# Nanobody substitutions against an actinomycete alpha/beta hydrolase

The target is an alpha/beta hydrolase from Actinomycetes, possibly one domain of a larger protein. Its site combines strands carrying L118, P120, P122, V128 and L130 with helices carrying Q103, E107, L165 and G166.

Target sequence: MVSGNPTIVLVHGAFADGSGFNAVAKRLVADGHPVVAAPNPLRGLAFDAAQVRALLDSIEGPIVLVGHSYGGAVISTAAAGNTKVKALVYLAAFVPETGESAQALVEKFPGSTVGESLKPVPLPDGQVDLYIDPKVFHPHFAADVSAEEAAFYSITQRPATGAALGEPATGPQAWHTIPNYNLISGADRIIPPATQEFMAQRSGAKTQVVEGASHMVFVSRPGAAVGLIETAVREQTSIR

Starting nanobody: EVQLVESGGGLVQAGGSLRLSCVASGISLRHSILAWYRQPPGNERDWVATIMGSGTNYADSVKGRFTVSRDNAKNTLYLQMNSLEPEDTATYYCWDFTNPIWGQGTLVTVSS

Predicted structure:
């Protein structure tokens, strides 16, 4: 009833950029939602969360905050204490507790191929940018996406620093106080489905599993991602 | 204090094998993203291998001949080098991407 739809903020993960959200964003805009694809620097968890928090602070009205992969760790910290954020939506994402890093969570259950997929590029400041090697991006990161689209995403990916992937989450995690929703990619080779299930159960998320989906579930199955986001909007921001 | 100490280098004939070790102190390697690099004489450091969790990745020039591994109980990173070639002659360094520090290196010389 109210025309003040919440702003949907989309936060990409490591080895990605905002272009992966194109299909999801187009559908949400067509459905009348204001949408922002947040830049994520991928420099460090606390640093990235602070950048996203600044964006959230600039937005009027209620927010539904969406994170993919490492972007889930970012939104979990960024949204803490922000009363405008009405729901968190995790898409094949990390949902850390305080003290956990993306790297530690990847190790919690067997099956991840992220470690064998990395291609490092040293930086002048002693940090290293980590890419998913374009030669193996499709089968490990985006197996259920077409070869043509996966090749494009491998070219446009943004690297994450080793520090970002290894930095533990600090401070309160937003999923303790904000309702959360979780789309599990059922054939994910980056964050194993068992790891995603563990995190979703721990966070009390309303959970949906997309069988056969790769880590880029929001590209291969954009309807499932949009459907869960819109469920979050209806349940947490509708006046009824 | 965080330190990485490489050892196990030496002189070996082409076709031979060596195992390098990198012992860490002041940090736990269990949750680190780790690598081996090498610096051939008169050249820049080249990436050799990376380990994250149980996952490993290798430079094309060493794939199939070198194996990176980690012993968390000993806080030690290893590089098993087989079928060594003279082009593998270099000072080998371990590197922690999570806590970016370099060790002093260990020299490997492969004679023909």
């Amino acid at each position: 009833m109210v025309s003040g739809n919440p702003t949907i903020v989309l936060v990409h993960g490591a080895f990605a950029d905002g272009s992966g959200f194109n299909a999801v964003a187009k559908r949400l805009v067509a459905d009348g939602h204001p949408v922002v694809a947040a830049p994520n620097p991928l420099r460090g968890l606390a640093f990235d969360a602070a950048q996203v928090r600044a964006l959230l602070d600039s937005i009027e009205g209620p927010i539904v905050l969406v994170g993919h992969s490492y972007g889930g760790a970012v939104i979990s910290t960024a949204a803490a204490g922000n009363t405008k954020v009405k729901a968190l939506v995790y898409l094949a994402a990390f949902v850390p507790e305080t003290g956990e890093s993306a790297q530690a969570l990847v190790e919690k259950f067997p099956g991840s191929t992220v470690g064998e997929s990395l291609k490092p590029v040293p930086l002048p400041d002693g940090q290293v940018d980590l890419y998913i090697d374009p030669k193996v991006f499709h089968p490990h990161f985006a197996a259920d996406v077409s070869a043509e689209e996966a090749a494009f995403y491998s070219i446009t990916q943004r690297p994450a620093t080793g520090a970002a992937l290894g930095e533990p989450a600090t401070g309160p995690q937003a999923w303790h106080t904000i309702p959360n929703y979780n789309l599990i990619s059922g054939a994910d080779r980056i964050i194993p489905p068992a790891t995603q299930e563990f995190m979703a159960q721990r966070s009390g998320a309303k959970t949906q599993v997309v069988e056969g989906a790769s880590h880029m579930v929001f590209v291969s199955r954009p309807g499932a991602a949009v459907g869960l986001i819109e469920t979050a909007v209806r349940e947490q921001t509708s006046i009824r | 204090e965080v330190q990485l100490v490489e050892s196990g280098g030496g002189l070996v004939q082409a076709g031979g094998s060596l195992r390098l070790s990198c012992v860490a102190s002041g940090i736990s390697l269990r949750h680190s993203i780790l690598a081996w690099y090498r610096q051939p004489p008169g050249n820049e450091r080249d990436w050799v291998a990376t380990i994250m969790g149980s996952g490993t990745n290798y430079a094309d020039s060493v794939k199939g001949r070198f194996t990176v591994s980690r012993d968390n109980a000993k806080n030690t990173l290893y590089l098993q080098m087989n079928s060594l070639e003279p082009e593998d002659t270099a000072t080998y360094y371990c590197w922690d991407f999570t806590n970016p520090i370099w060790g002093q290196g260990t020299l490997v010389t492969v004679s023909s």

Numbering is sequential along each chain, with no antibody scheme applied. All structures and outcomes come from computer prediction, not laboratory measurement. Each trial alters the template, meaning the best design so far, and is compared with it.

## Trial 1: H31→D/P100→F

Q: What happens with aspartate in the binder's CDR1 and phenylalanine in its CDR3?

A: Predicted binding is greatly reduced, and the template stays. Binder H31 rests on target A104 and hydrogen-bonds to E107, while P100 only grazes target G126 and Q127. The variant has no reliable pose. Aspartate might repel E107, but the two substitutions cannot be judged separately.

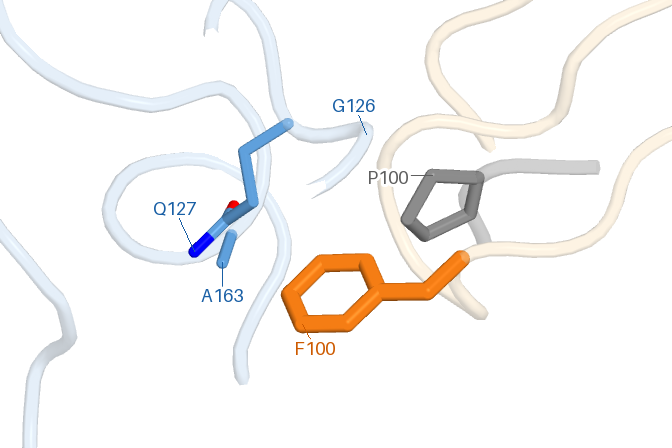
Binder P100→F near target G126, Q127 and A163, with the old side chain gray, the new one orange and target residues blue. Dashes in these pictures mark polar contacts in a single prediction; the text counts only contacts that most of the models share.

## Trial 2: G53→N/F97→Y

Q: How does the binder fare with an amide in CDR2 and a ring hydroxyl in CDR3?

A: It comes out ahead in the prediction and becomes the template. N53 keeps glycine's backbone hydrogen bond to target E107 and also packs against that residue. Y97, like phenylalanine, lies on the hydrophobic patch of target P120, V128 and L130, and adds a backbone-to-backbone bond with A163. Binder S54 gains contacts with target S112 and G115, while binder N57 stops packing on E116. Neither substitution can take sole credit.

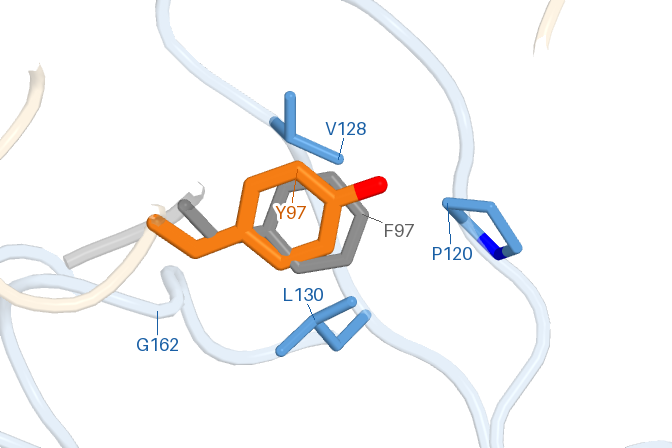
Binder F97→Y beside target P120, V128 and L130.

## Trial 3: S54→R

Q: What does arginine do in place of this CDR2 serine?

A: The variant is far less likely to bind, by the model, and is dropped. Binder S54 touches target S112 and hydrogen-bonds to the G115 backbone. With arginine, no dependable pose emerges. Losing that bond may matter on this template, but the cause is uncertain.

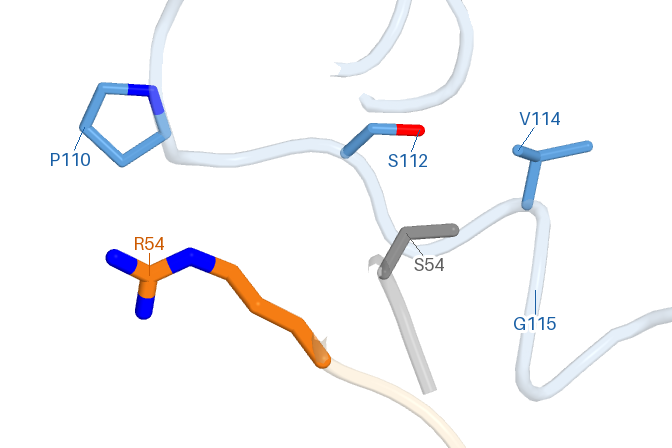
Binder S54→R near target P110, S112 and G115.

## Trial 4: Y97→R

Q: What follows when arginine replaces the CDR3 tyrosine?

A: Predicted binding is sharply reduced, so Y97 stays. Its ring covers target P120, V128 and L130, whereas the arginine variant cannot be placed with confidence. A flexible, charged side chain probably suits this nonpolar surface poorly.

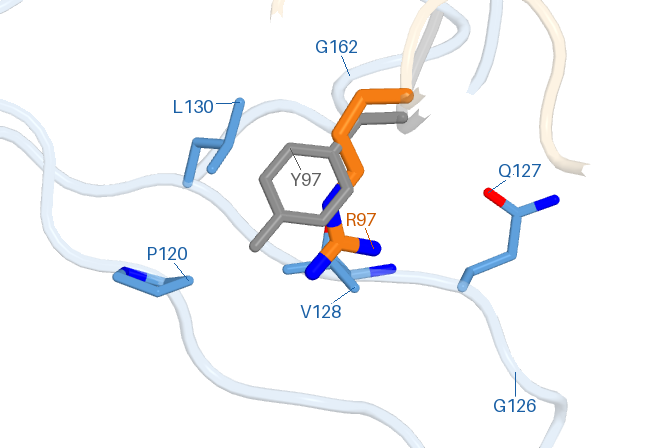
Binder Y97→R, laid onto the template's pose, near target P120, V128 and L130.

## Trial 5: S54→W/T98→S

Q: What comes of enlarging binder residue 54 while trimming residue 98?

A: The pair is predicted to be strongly deleterious and is discarded. In the template, S54 meets target S112 and G115, and T98 packs against G166. Tryptophan cannot copy serine's hydrogen-bond geometry, and serine lacks threonine's methyl group. Either could matter, but there is no trustworthy pose to inspect.

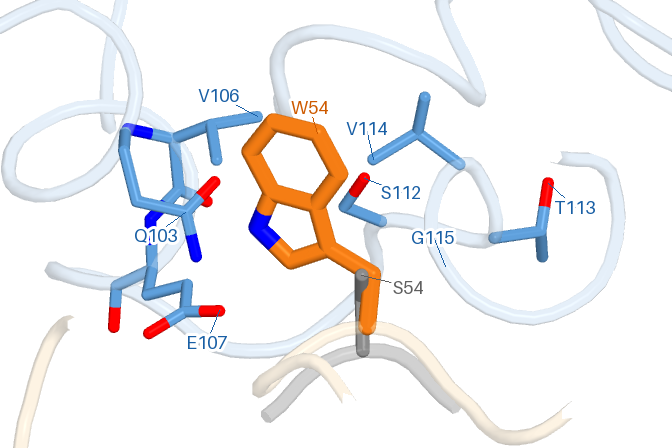
Binder S54→W, laid onto the template's pose, near target E107, S112 and G115.

## Trial 6: T98→Q

Q: How does glutamine compare with threonine in CDR3?

A: It gives a poorer predicted binder, and T98 is retained. Q98 still touches target G166, and binder H31 gains a backbone bond to Q103, but neighboring binder Y97 loses its bond with A163. The longer side chain may shift the loop against the target helix.

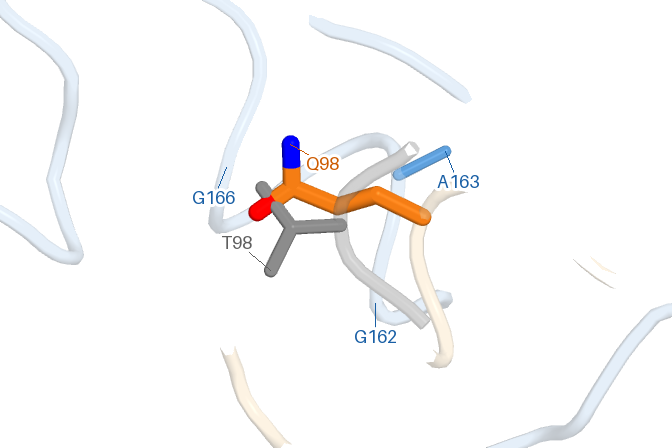
Binder T98→Q beside target G162, A163 and G166.

## Trial 7: S54→D/G55→S

Q: What is the effect of aspartate and serine side by side in CDR2?

A: The variant comes out far behind in the prediction, leaving the template as it is. Binder S54 bonds to target G115, and G55 brushes G115 and E116. The variant yields no convincing pose. An acid near E116 or the loss of glycine's flexibility could be responsible.

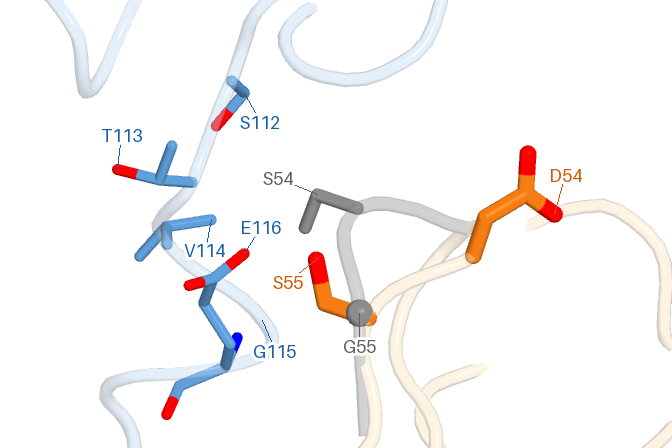
Binder S54→D/G55→S, laid onto the template's pose, near target S112, G115 and E116.

## Trial 8: T50→L/S54→R

Q: What happens when CDR2 takes leucine at 50 together with arginine at 54?

A: Predicted binding is greatly improved, and both enter the template. Binder T50 hardly reaches target P120, but the larger, nonpolar leucine packs against it. R54 gives up serine's contacts with S112 and G115 and finds no stable partner. Binder Y97 also loses contact with L130 and A163.

Because S54→R alone is strongly deleterious in the prediction on the same template, the gain points to L50, by itself or in combination with arginine.

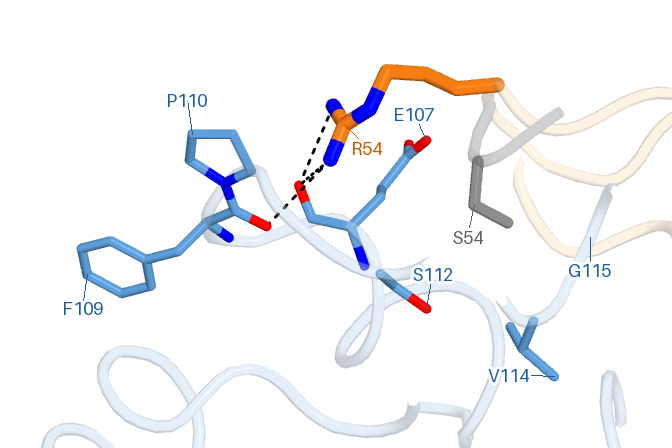
Binder S54→R near target E107, F109, P110 and S112.

## Trial 9: P100→I

Q: How does isoleucine fare in place of the CDR3 proline?

A: It is predicted to be beneficial and is carried forward. P100 has no consistent target contact, while I100 packs on target G126 and Q127. Binder I33, Y37 and W47 also gain contacts with target L130, P122 and K119, respectively. A branched hydrophobic side chain, perhaps helped by a freer backbone, seems to seat the binder along the strands.

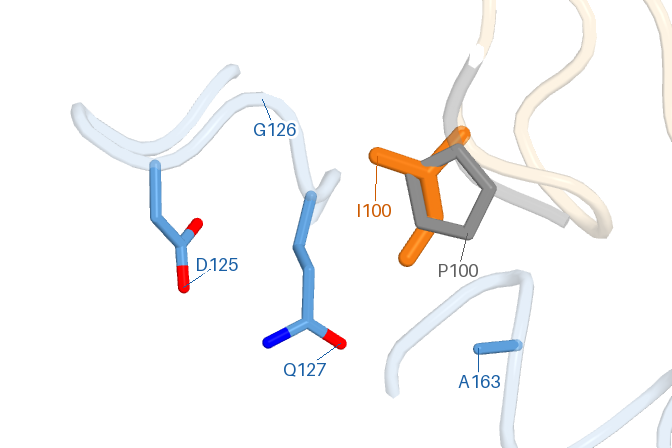
Binder P100→I beside target G126 and Q127.

## Trial 10: Y97→H

Q: What does a smaller, more polar ring do at binder position 97?

A: Predicted binding is essentially unchanged, and the template keeps tyrosine. In this template's model, Y97 again reaches target P120, V128, L130 and A163, but H97 holds only V128. Binder I33 trades target L130 and L165 for Q103, which binder M52 leaves. Meanwhile, binder N53 bonds to E107 and R54 meets P110. These gains may offset the losses.

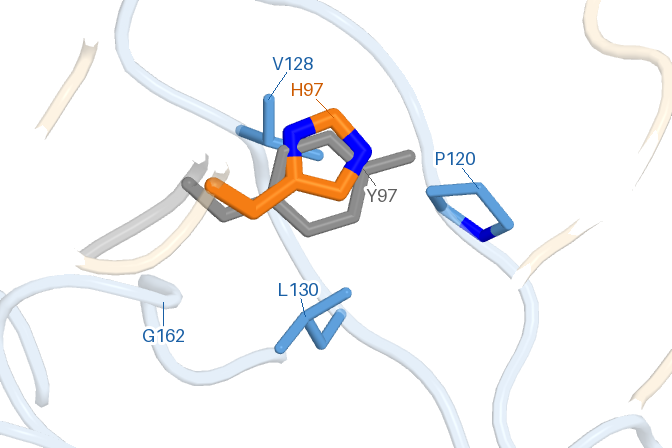
Binder Y97→H near target P120, V128 and L130.

## Trial 11: G55→S/T98→R

Q: What results from serine in CDR2 paired with arginine in CDR3?

A: The result is a much poorer predicted binder, which is set aside. Where glycine makes only glancing contact, S55 packs on target G115 and E116 and bonds to the E116 backbone. R98 keeps threonine's contact with G166. Binder I33 gains Q103 and Y97 gains G162, but I33, W47 and L50 lose target L130, K119 and L118, respectively. Lost strand packing may outweigh the new contacts, though neither substitution is isolated.

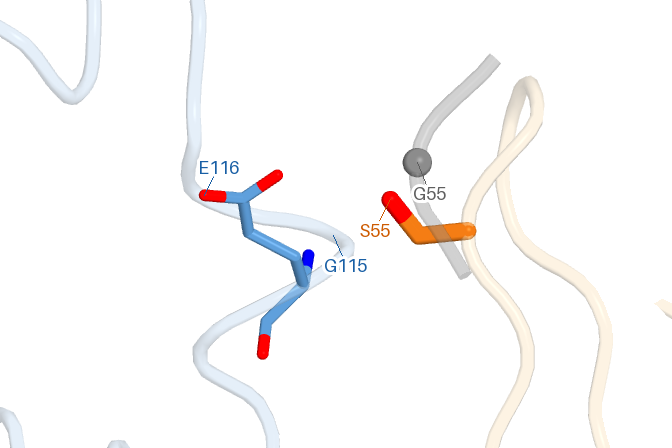
Binder G55→S beside target G115 and E116.

## Trial 12: I100→V

Q: What does shortening the CDR3 isoleucine do?

A: The substitution is predicted to be neutral, and I100 remains. Valine packs on target G126 and Q127 just as isoleucine does, suggesting that the extra carbon adds little.

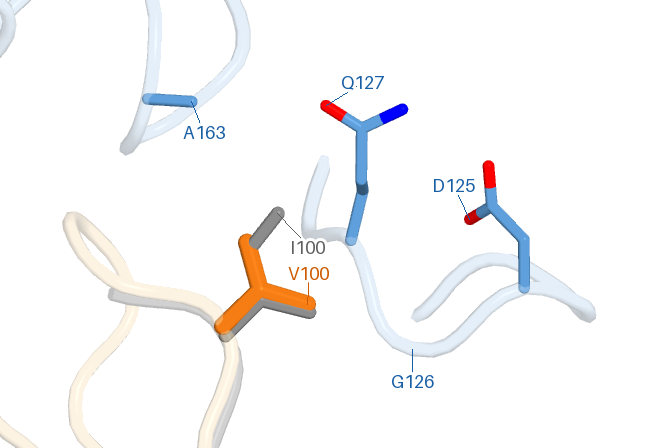
Binder I100→V beside target G126 and Q127.

## Trial 13: G55→L/T98→E

Q: How does the binder respond to leucine at 55 and glutamate at 98?

A: By the model, it is much less likely to bind, and the template stands. G55 skims target G115 and E116, and T98 sits against G166, but the variant has no credible pose. Leucine might strain the CDR2 loop, or glutamate might be repelled by target E167.

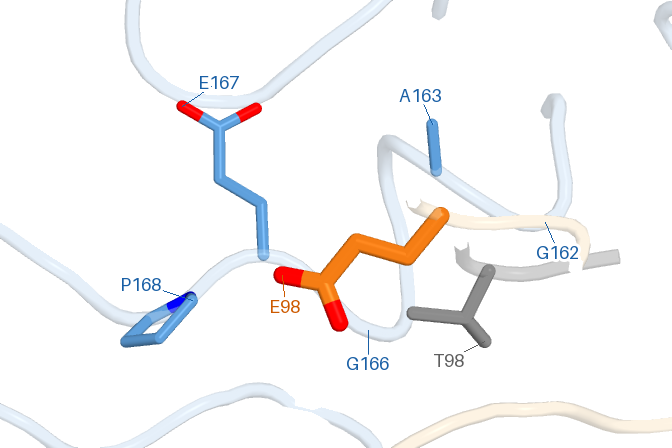
Binder T98→E near target G166, E167 and P168.

## Trial 14: N53→G

Q: What happens when binder position 53 returns to glycine?

A: Predicted binding is improved, and the substitution is kept. N53 hydrogen-bonds to target Q103 and packs on E107, while G53 bonds to Q103 through its backbone. Binder R30 gains a backbone bond to Q103, and H31 engages S101. Binder I33 loses L130, and M52 loses Q103 and G115. Removing the side chain may let CDR1 and CDR2 settle differently against the helix.

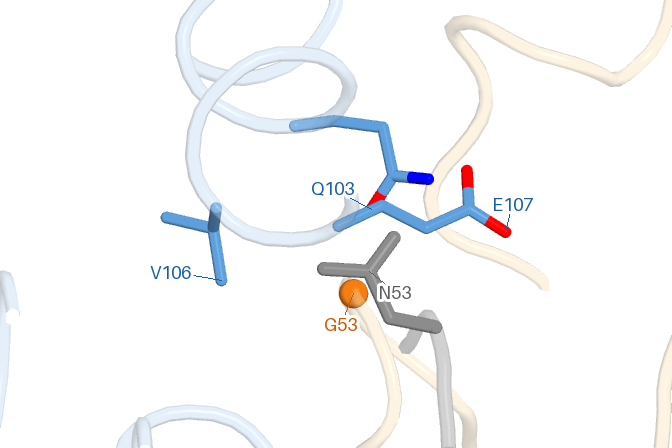
Binder N53→G beside target Q103, V106 and E107.

## The final design

The best design overall carries T50→L/S54→R/F97→Y/P100→I. It is a far better predicted binder than the start, and its interface is modelled with confidence.

Final nanobody: EVQLVESGGGLVQAGGSLRLSCVASGISLRHSILAWYRQPPGNERDWVALIMGRGTNYADSVKGRFTVSRDNAKNTLYLQMNSLEPEDTATYYCWDYTNIIWGQGTLVTVSS

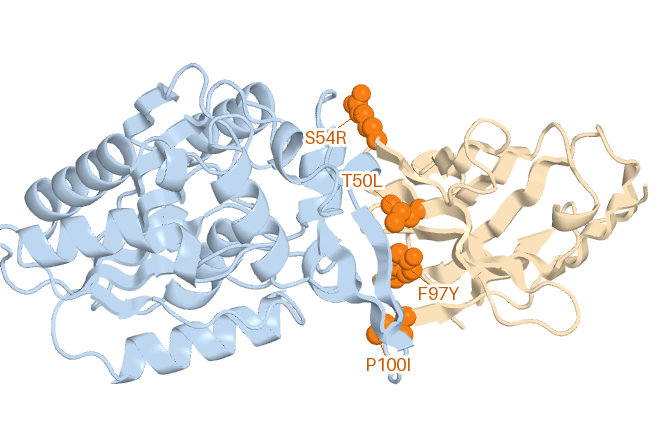
The final complex, with the target pale blue, the binder pale orange and side chains that differ from the start as orange spheres.

## What this target wants from a binder

The predictions favor hydrophobic coverage of the target's strands. Binder L50 packs on L118 and P120, supported by Y37, W47, M52 and W95. Position 97 suits a ring over V128, with histidine about matching tyrosine. Position 100 suits isoleucine or valine against G126 and Q127.

Along the target's helices, the predictions favor compact residues: glycine at binder 53, bonding to Q103, and threonine at 98, touching G166 and bonding to the G162 backbone. Binder I33 covers L165. Polar contacts complete the interface, with binder H31 bonding to S101, N57 to the E116 and L118 backbone, and R70 and N72 engaging E107. Binder R54 ends up bonding to the backbone of E107 and K108, but its support comes only from designs that contain L50.

The predictions disfavor arginine at 97, glutamine at 98 and arginine at 54 without L50. Replacing G55 also looks risky, although it is only tested alongside other substitutions.